The target is 2-amino-4-hydroxy-6-hydroxymethyldihydropteridine diphosphokinase from Caldilineaceae.

Target sequence: MATALILAGSNVDRERNLPAALDALRRLPGLRVQAVSAIHDTPAIGPDGRPSGQPNFHNVALRVETELGYQQLRQRLREVEARLGRVRTEDKFAPRPIDLDIVWYAPDDGGPPVVDPDLARYAHVVLPLAEIAPDWQDPTTGHSLQELAARFRPTARPAG

Starting minibinder sequence: MEERLKRYNAELERARKAKEKFRKKLEEEGVEPSEIAVDFEDPSILAILFRAAFAFKKGREEAKKKGEPYKISDRFYDDLWDLIFEYLSQ

Predicted starting complex, target first:
């Protein structure tokens, strides 16, 4: 079975939408949850690097085993997103209620993993992933997820 | 038809068991549901557990800022995540 790291995020009715999405993932045939991160609460950041005024995100990462190929899994995640958004999108200007992203897909045939090349840039990606796959080595940077996570945690005394 | 009803009943029982386990953990810890944002009337046990986990984390951070111990134990928090993982895994 292949292994994947999935990042689930929500900033709209997140106390309902995030658990609902995870429950939908739990029910997918051919997918088994192996680990779950804690909840990470992060600000919504606009393109200028400032708070966008949107509500904070809750992010949770899952490590899963799957019989699905990358594109099949991606399609199933898009179907879950659409189902949750379709039920809630009577307001055409509302943000999407859930984002489900495959950040890392490791095939079981020894082939190279499909890894988000921007993984290392975002604390809301790296921190939850490091909780569930600390020793996995990001091919873009050459660093383990726990090494990348350390970059987002300031030292107690930055100057000696 | 019969297969759908069987799955529906299994999901109800799964949720009921998880809710009862969590209720017992609250009783053992001596924590009232309102102290960690728990509303057992919510039909989603996973939503109940996630809300409690987030409320615990925020309460512990606030206690730390005040230099005080948090009144709910780290063991309870670990048990909470064990329940979440148990519910999410088959």
């Amino acid at each position: 079975m292949a292994t994947a790291l999935i990042l689930a995020g929500s900033n709209v009715d997140r106390e309902r939408n995030l658990p609902a999405a995870l429950d939908a993932l739990r029910r997918l045939p051919g997918l088994r949850v192996q680990a779950v991160s804690a909840i990470h609460d992060t600000p919504a950041i606009g393109p200028d690097g400032r708070p966008s005024g949107q509500p904070n995100f809750h992010n949770v990462a899952l490590r899963v085993e799957t019989e699905l190929g990358y594109q099949q899994l991606r399609q199933r995640l898009r179907e879950v997103e659409a189902r949750l958004g379709r039920v809630r999108t009577e307001d055409k200007f509302a943000p999407r209620p859930i984002d489900l992203d495959i950040v890392w897909y490791a095939p079981d045939d020894g082939g190279p993993p499909v890894v988000d090349p921007d993984l290392a840039r975002y604390a809301h990606v790296v921190l939850p992933l490091a909780e569930i796959a600390p020793d996995w080595q990001d091919p873009t940077t050459g660093h383990s997820l726990q090494e990348l996570a350390a970059r987002f945690r300031p030292t107690a005394r930055p100057a000696g | 038809m019969e297969e759908r009803l069987k799955r529906y009943n299994a999901e109800l029982e799964r949720a009921r068991k998880a809710k009862e386990k969590f209720r017992k953990k609250l009783e053992e810890e001596g924590v009232e549901p309102s102290e960690i944002a728990v509303d057992f009337e919510d039909p989603s046990i996973l939503a109940i557990l996630f809300r409690a986990a987030f409320a615990f984390k925020k309460g512990r951070e606030e206690a730390k800022k005040k230099g005080e111990p948090y009144k709910i134990s780290d063991r309870f928090y670990d048990d909470l995540w064990d329940l979440i993982f148990e519910y999410l895994s088959q």

All structures and outcomes here are computed rather than measured, so any effect on binding is a prediction that may not hold.

## Design 1

Q: What follows from changing the starting binder's arginine 51 to leucine and lysine 57 to arginine, both in helix 2?

A: The design ranks far lower. Arg51 forms a salt bridge with target Glu15, which uncharged leucine can only rest against. Lys57 hydrogen-bonds to the backbone of target Ile39, whereas arginine just grazes that area. Losing these polar links plausibly hurts, and the starting sequence remains the working design.

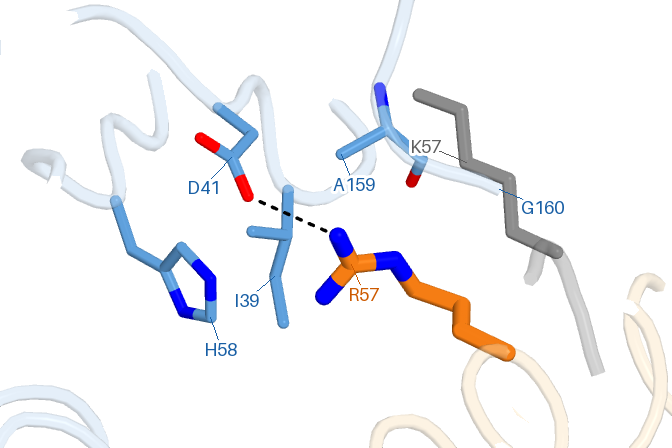
Lysine 57 to arginine near target Ile39, Asp41 and His58, with the old side chain gray, the new one orange and the target's residues blue. Here and below, any dashes link polar atoms that lie close in one sampled model; the text goes by what most predictions agree on, which may be fewer bonds.

## Design 2

Q: How does the binder fare with leucine 46 to tryptophan in helix 2 and leucine 88 to glutamate in helix 3?

A: It ranks far lower, with no reliable bound arrangement. In the working design, Leu46 lies against target Pro19, Leu22 and Asp23, and Leu88 against target Leu22, Val33 and Val36. Tryptophan may be too bulky, and glutamate would bring charge into a hydrophobic patch.

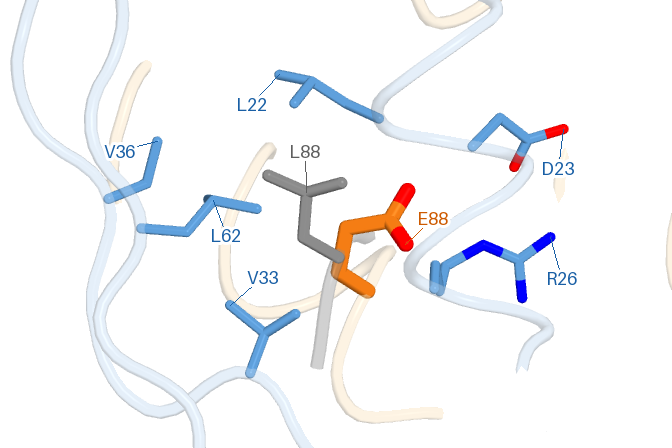
Leucine 88 to glutamate, overlaid on the earlier pose near target Leu22, Val33 and Val36.

## Design 3

Q: What about phenylalanine 85 to valine with leucine 88 to tyrosine?

A: This pair ranks far lower and leaves the binder's placement uncertain. Phe85, in helix 3, covers the target strand at Gln34, Ala35 and Val36. Valine may be too short to do so, while tyrosine may crowd the space Leu88 fills.

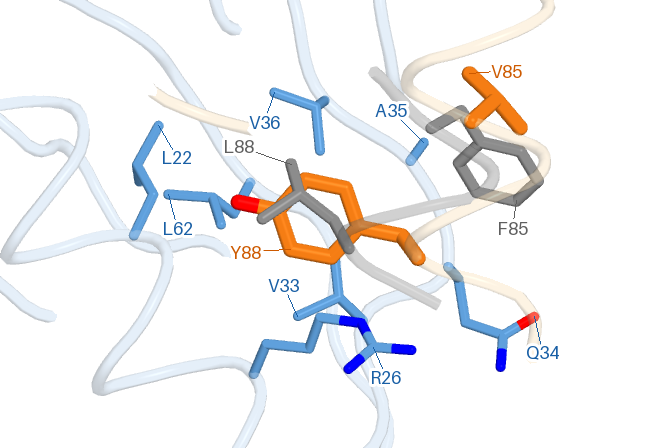
Phenylalanine 85 to valine and leucine 88 to tyrosine beside target Leu22 and Val33 to Val36.

## Design 4

Q: What happens with glutamate 11 to aspartate in helix 1 and phenylalanine 50 to methionine in helix 2?

A: The result ranks higher and becomes the working design. Asp11 keeps the salt bridges to target Arg26 and Arg27. Met50 retains the ring's contacts with target Pro19, Leu22 and Ile39, and trades Val60 for Leu18. A flexible hydrophobic chain may fit this surface better, though either mutation could supply the gain.

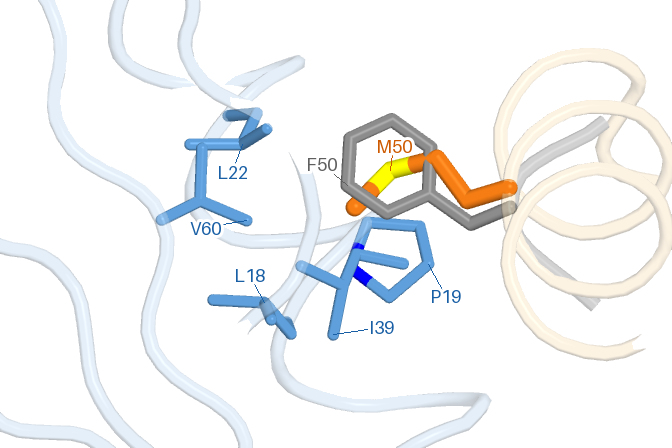
Phenylalanine 50 to methionine among target Leu18, Pro19, Leu22, Ile39 and Val60.

## Design 5

Q: Where do phenylalanine 85 to histidine and leucine 88 to alanine leave the binder?

A: Far lower in rank. His85 keeps only Ala35 of the target strand, and Ala88 loses target Leu22 and only skims Arg26, Val33 and Val36. Binder Ser44 and Phe54 gain contacts, but the salt bridges to target Glu15 and Arg27 break. Less hydrophobic bulk on helix 3 probably lets the binder shift.

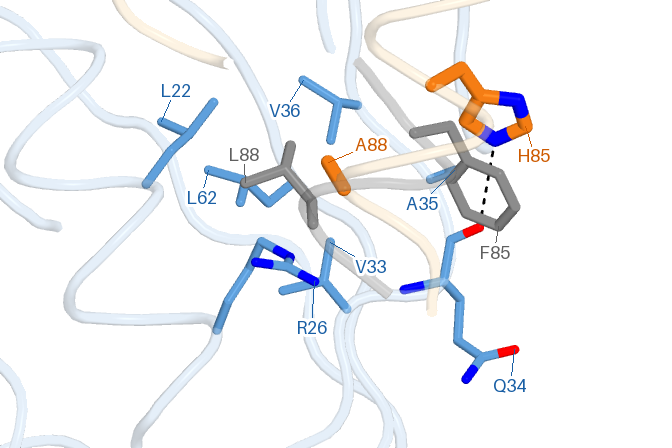
Phenylalanine 85 to histidine and leucine 88 to alanine near target Leu22, Val33, Ala35 and Val36.

## Design 6

Q: Suppose we change leucine 46 to phenylalanine and, in helix 3, tryptophan 81 to methionine?

A: The ranking is far lower. Phe46 reaches target Arg26 but leaves hydrophobic Leu22. Trp81 spans target Val36, Ser37, Ala38 and Ile39, of which methionine keeps only Ala38. Binder Tyr87 also loses its hydrogen bond to target Asp23. The two mutations' shares cannot be separated here.

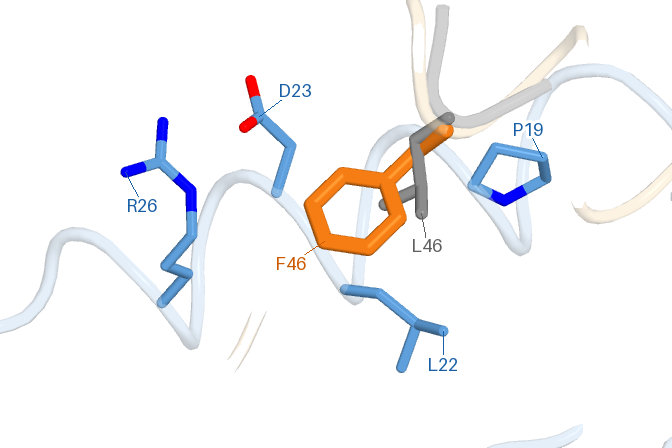
Leucine 46 to phenylalanine beside target Pro19, Leu22, Asp23 and Arg26.

## Design 7

Q: What is the effect of aspartate 11 to methionine with glutamate 61 to aspartate?

A: The design ranks lower. Methionine cannot replace Asp11's salt bridges to target Arg26 and Arg27, and the hydrogen bonds from binder Lys57 to target Ile39 and binder Tyr87 to target Asp23 also disappear. Position 61, in helix 2, has no lasting target contact either way, so the lost charge is the likelier cause.

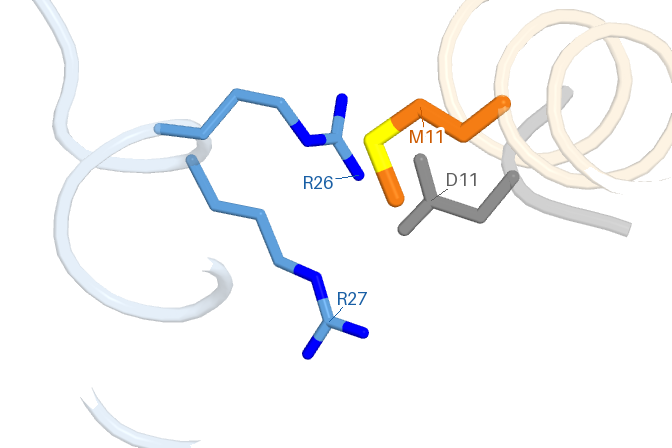
Aspartate 11 to methionine facing target Arg26 and Arg27.

## Design 8

Q: How do arginine 51 to asparagine and tyrosine 87 to glutamate compare with the working design?

A: Together they rank lower. Asn51 touches target Glu15 without a salt bridge. Tyr87, in helix 3, hydrogen-bonds to target Asp23 and Arg26. Glu87 gives up Asp23 but gains a salt bridge and a backbone hydrogen bond with Arg26, while binder Asp11 loses its bridge to that arginine. The new charge pair may merely displace an old one.

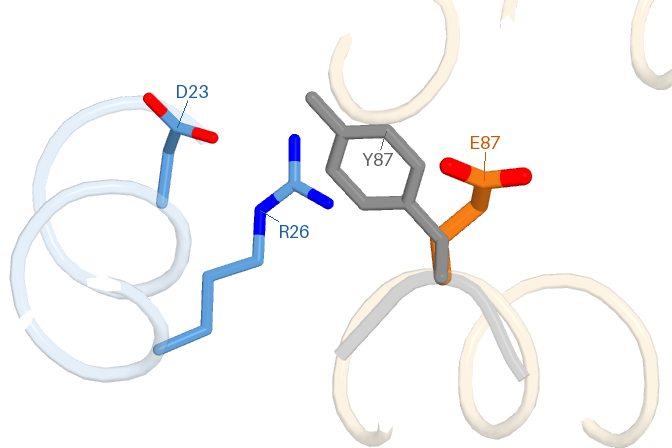
Tyrosine 87 to glutamate next to target Asp23 and Arg26.

## Design 9

Q: What comes of leucine 46 to methionine with its neighbor alanine 47 to histidine?

A: This variant ranks far lower. Met46 keeps leucine's partners, while position 47 switches from target Pro19 to Arg16. A small side chain may sit best against the proline, but these modest contact changes do not explain so large a drop.

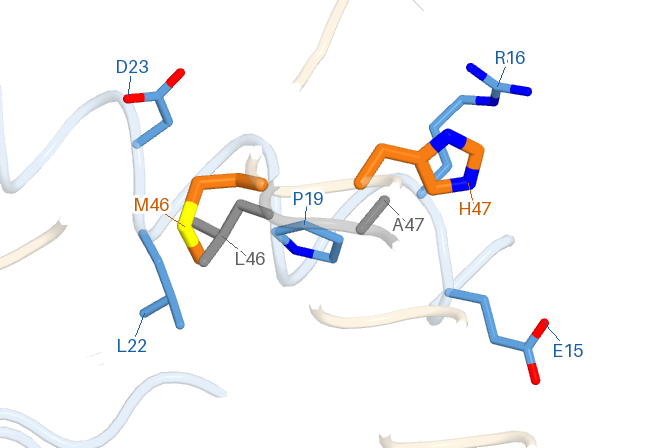
Leucine 46 to methionine and alanine 47 to histidine near target Arg16, Pro19, Leu22 and Asp23.

## Design 10

Q: What if we make arginine 14 to glycine in helix 1 and phenylalanine 54 to glutamine in helix 2?

A: The rank is about the same, and the working design stays. Glycine removes a positive charge close to target Arg26. Gln54 keeps the ring's contacts with target Ile39 and His58 but not Asp41. Either both mutations matter little or their effects cancel.

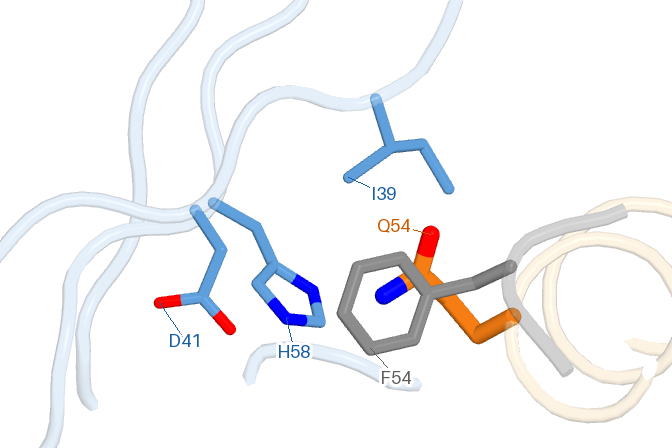
Phenylalanine 54 to glutamine beside target Ile39, Asp41 and His58.

## Design 11

Q: How does helix 3 respond to tyrosine 87 to glutamine and leucine 88 to valine?

A: The binder ranks far lower. Gln87 loses the hydrogen bonds to target Asp23 and Arg26. Val88 still meets target Leu22 and Val33 but misses Arg26 and Val36. The salt bridge from binder Arg51 to target Glu15 also goes. Reach seems to matter here as well as chemical type.

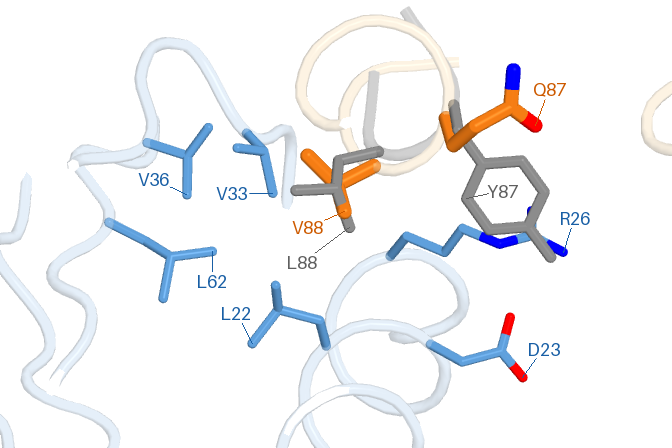
Tyrosine 87 to glutamine and leucine 88 to valine near target Leu22, Asp23, Arg26, Val33 and Val36.

## Design 12

Q: And arginine 51 to histidine with leucine 88 to asparagine?

A: These rank far lower, and no trustworthy complex emerges. Histidine is shorter than arginine and mostly neutral, so it is an unlikely salt-bridge partner for target Glu15. Asparagine is about leucine's size but would put a polar amide against target Leu22, Val33 and Val36.

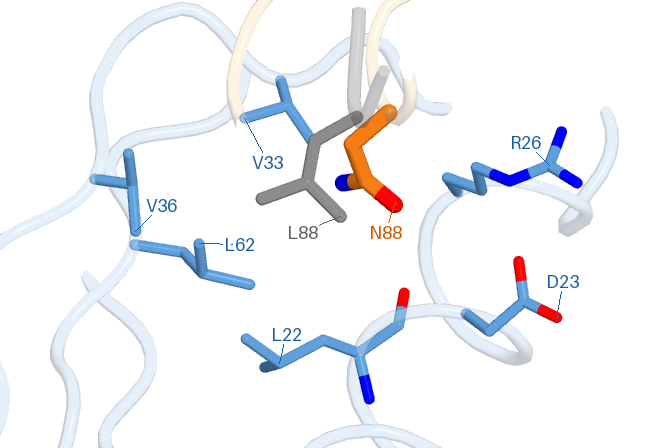
Leucine 88 to asparagine, overlaid on the earlier pose near target Leu22, Val33 and Val36.

## Design 13

Q: What does phenylalanine 54 to glutamine do alongside tyrosine 77 to leucine?

A: The combination ranks lower. Gln54 contacts target Ile39 and His58, as in design 10, which held level. That casts suspicion on position 77 in helix 3, although tyrosine only brushes target Ala38 and leucine makes no lasting contact. Tyr77 might support the binder's own fold, or Gly14 may have masked a cost of Gln54 earlier.

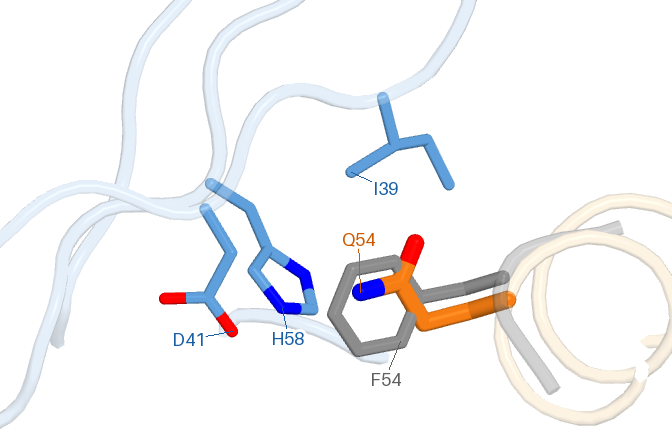
Phenylalanine 54 to glutamine with target Ile39, Asp41 and His58.

## Design 14

Q: Where does methionine 50 to arginine with tyrosine 77 to isoleucine rank?

A: Far lower, with no dependable binding position. Met50 sits among target Leu18, Pro19, Leu22 and Ile39, where burying arginine's charge should be costly. Replacing Tyr77 may add to the loss.

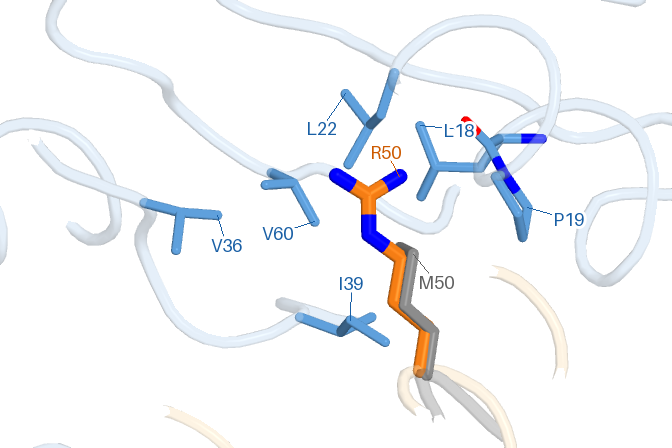
Methionine 50 to arginine, overlaid on the earlier pose among target Leu18, Pro19, Leu22 and Ile39.

## Design 15

Q: What results from isoleucine 36 to leucine, in a binder loop, with phenylalanine 54 to valine?

A: The pair ranks higher, and both mutations enter the working design. Position 36 has no lasting target contact before or after. Val54 keeps target His58 but loses Ile39 and Asp41, and binder Lys57 loses its hydrogen bond to the target backbone. The contacts do not explain the gain, but the ring at 54 appears dispensable.

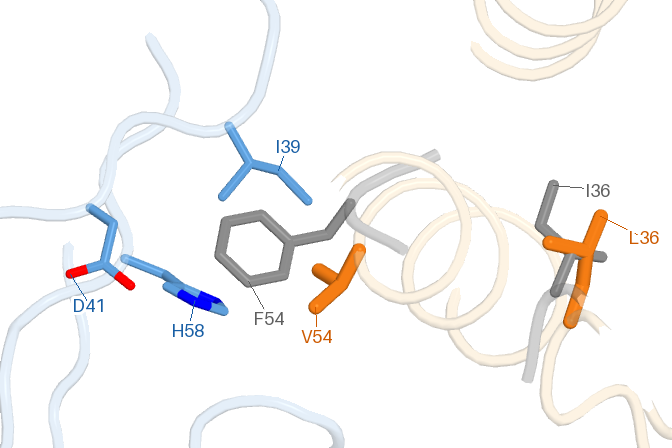
Isoleucine 36 to leucine and phenylalanine 54 to valine, with target Ile39, Asp41 and His58.

## Design 16

Q: What happens on changing aspartate 42 to glutamate, in a binder loop, and tryptophan 81 to glutamine?

A: The rank is essentially unchanged, so neither is kept. Glu42 loses the salt bridge to target Arg16, and Gln81 only skims target Ser37 and Ala38. Possibly in compensation, binder Val54 and Lys57 regain target Ile39, and binder Arg51 no longer lies near the like charge of target Arg16. Tryptophan's broad contact seems replaceable here.

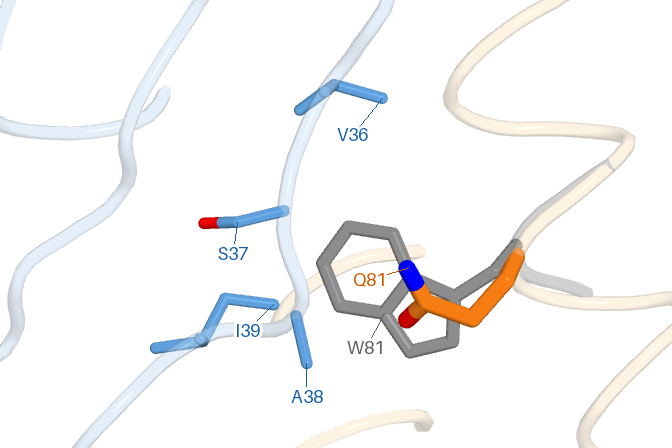
Tryptophan 81 to glutamine over target Val36, Ser37, Ala38 and Ile39.

## Design 17

Q: How does tryptophan 81 to glutamine fare with alanine 47 to tyrosine?

A: This design ranks lower. Gln81 keeps only target Ala38, while Tyr47 adds target Glu15 and Arg16 to alanine's contact with Pro19. Since design 16 tolerates Gln81, bulk at 47 is the likelier cause, despite the extra contacts.

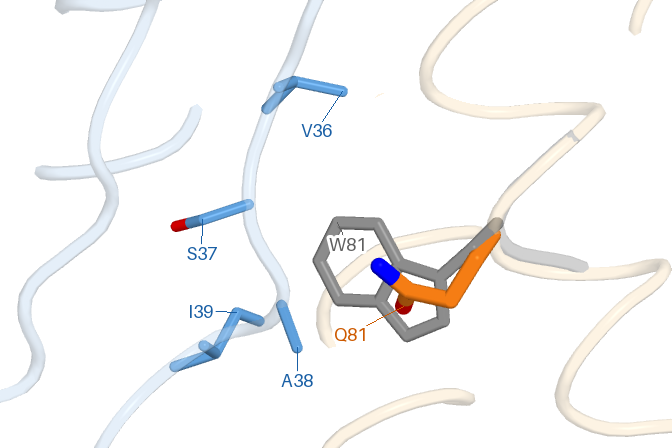
Tryptophan 81 to glutamine beside target Val36 to Ile39.

## What the predictions favor

Design 15 is the best overall and ranks far higher than the start. It carries glutamate 11 to aspartate, isoleucine 36 to leucine, phenylalanine 50 to methionine and phenylalanine 54 to valine.

Final sequence: MEERLKRYNADLERARKAKEKFRKKLEEEGVEPSELAVDFEDPSILAILMRAAVAFKKGREEAKKKGEPYKISDRFYDDLWDLIFEYLSQ

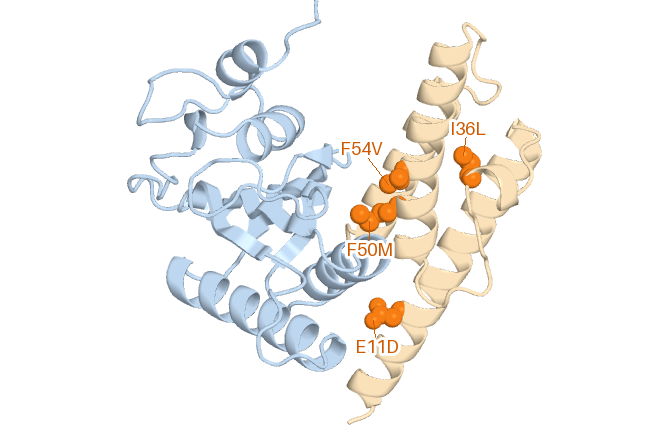
The final complex, with the target pale blue, the binder pale orange and the side chains that differ from the start as orange spheres.

Because mutations come in pairs, the preferences at single positions are inferences. The predictions favor a hydrophobic center of medium-sized side chains around target Leu22: binder Leu46 and Met50 by target Pro19, and binder Leu88 against target Val33 and Val36. Every design replacing Leu46 or Leu88 ranks far lower. Binder Phe85 covers the neighboring target strand, though it is only ever changed together with Leu88.

Around that center, they favor an acid at binder position 11 for target Arg26 and Arg27, arginine at 51 for target Glu15, and tyrosine at 87 for target Asp23 and Arg26. Binder positions 14, 54 and 81 look more forgiving, and Tyr77 seems worth keeping despite its slight contact. The changes to avoid are bulk at 46 or 47, charge at 50, and anything polar, shorter or larger in place of Leu88.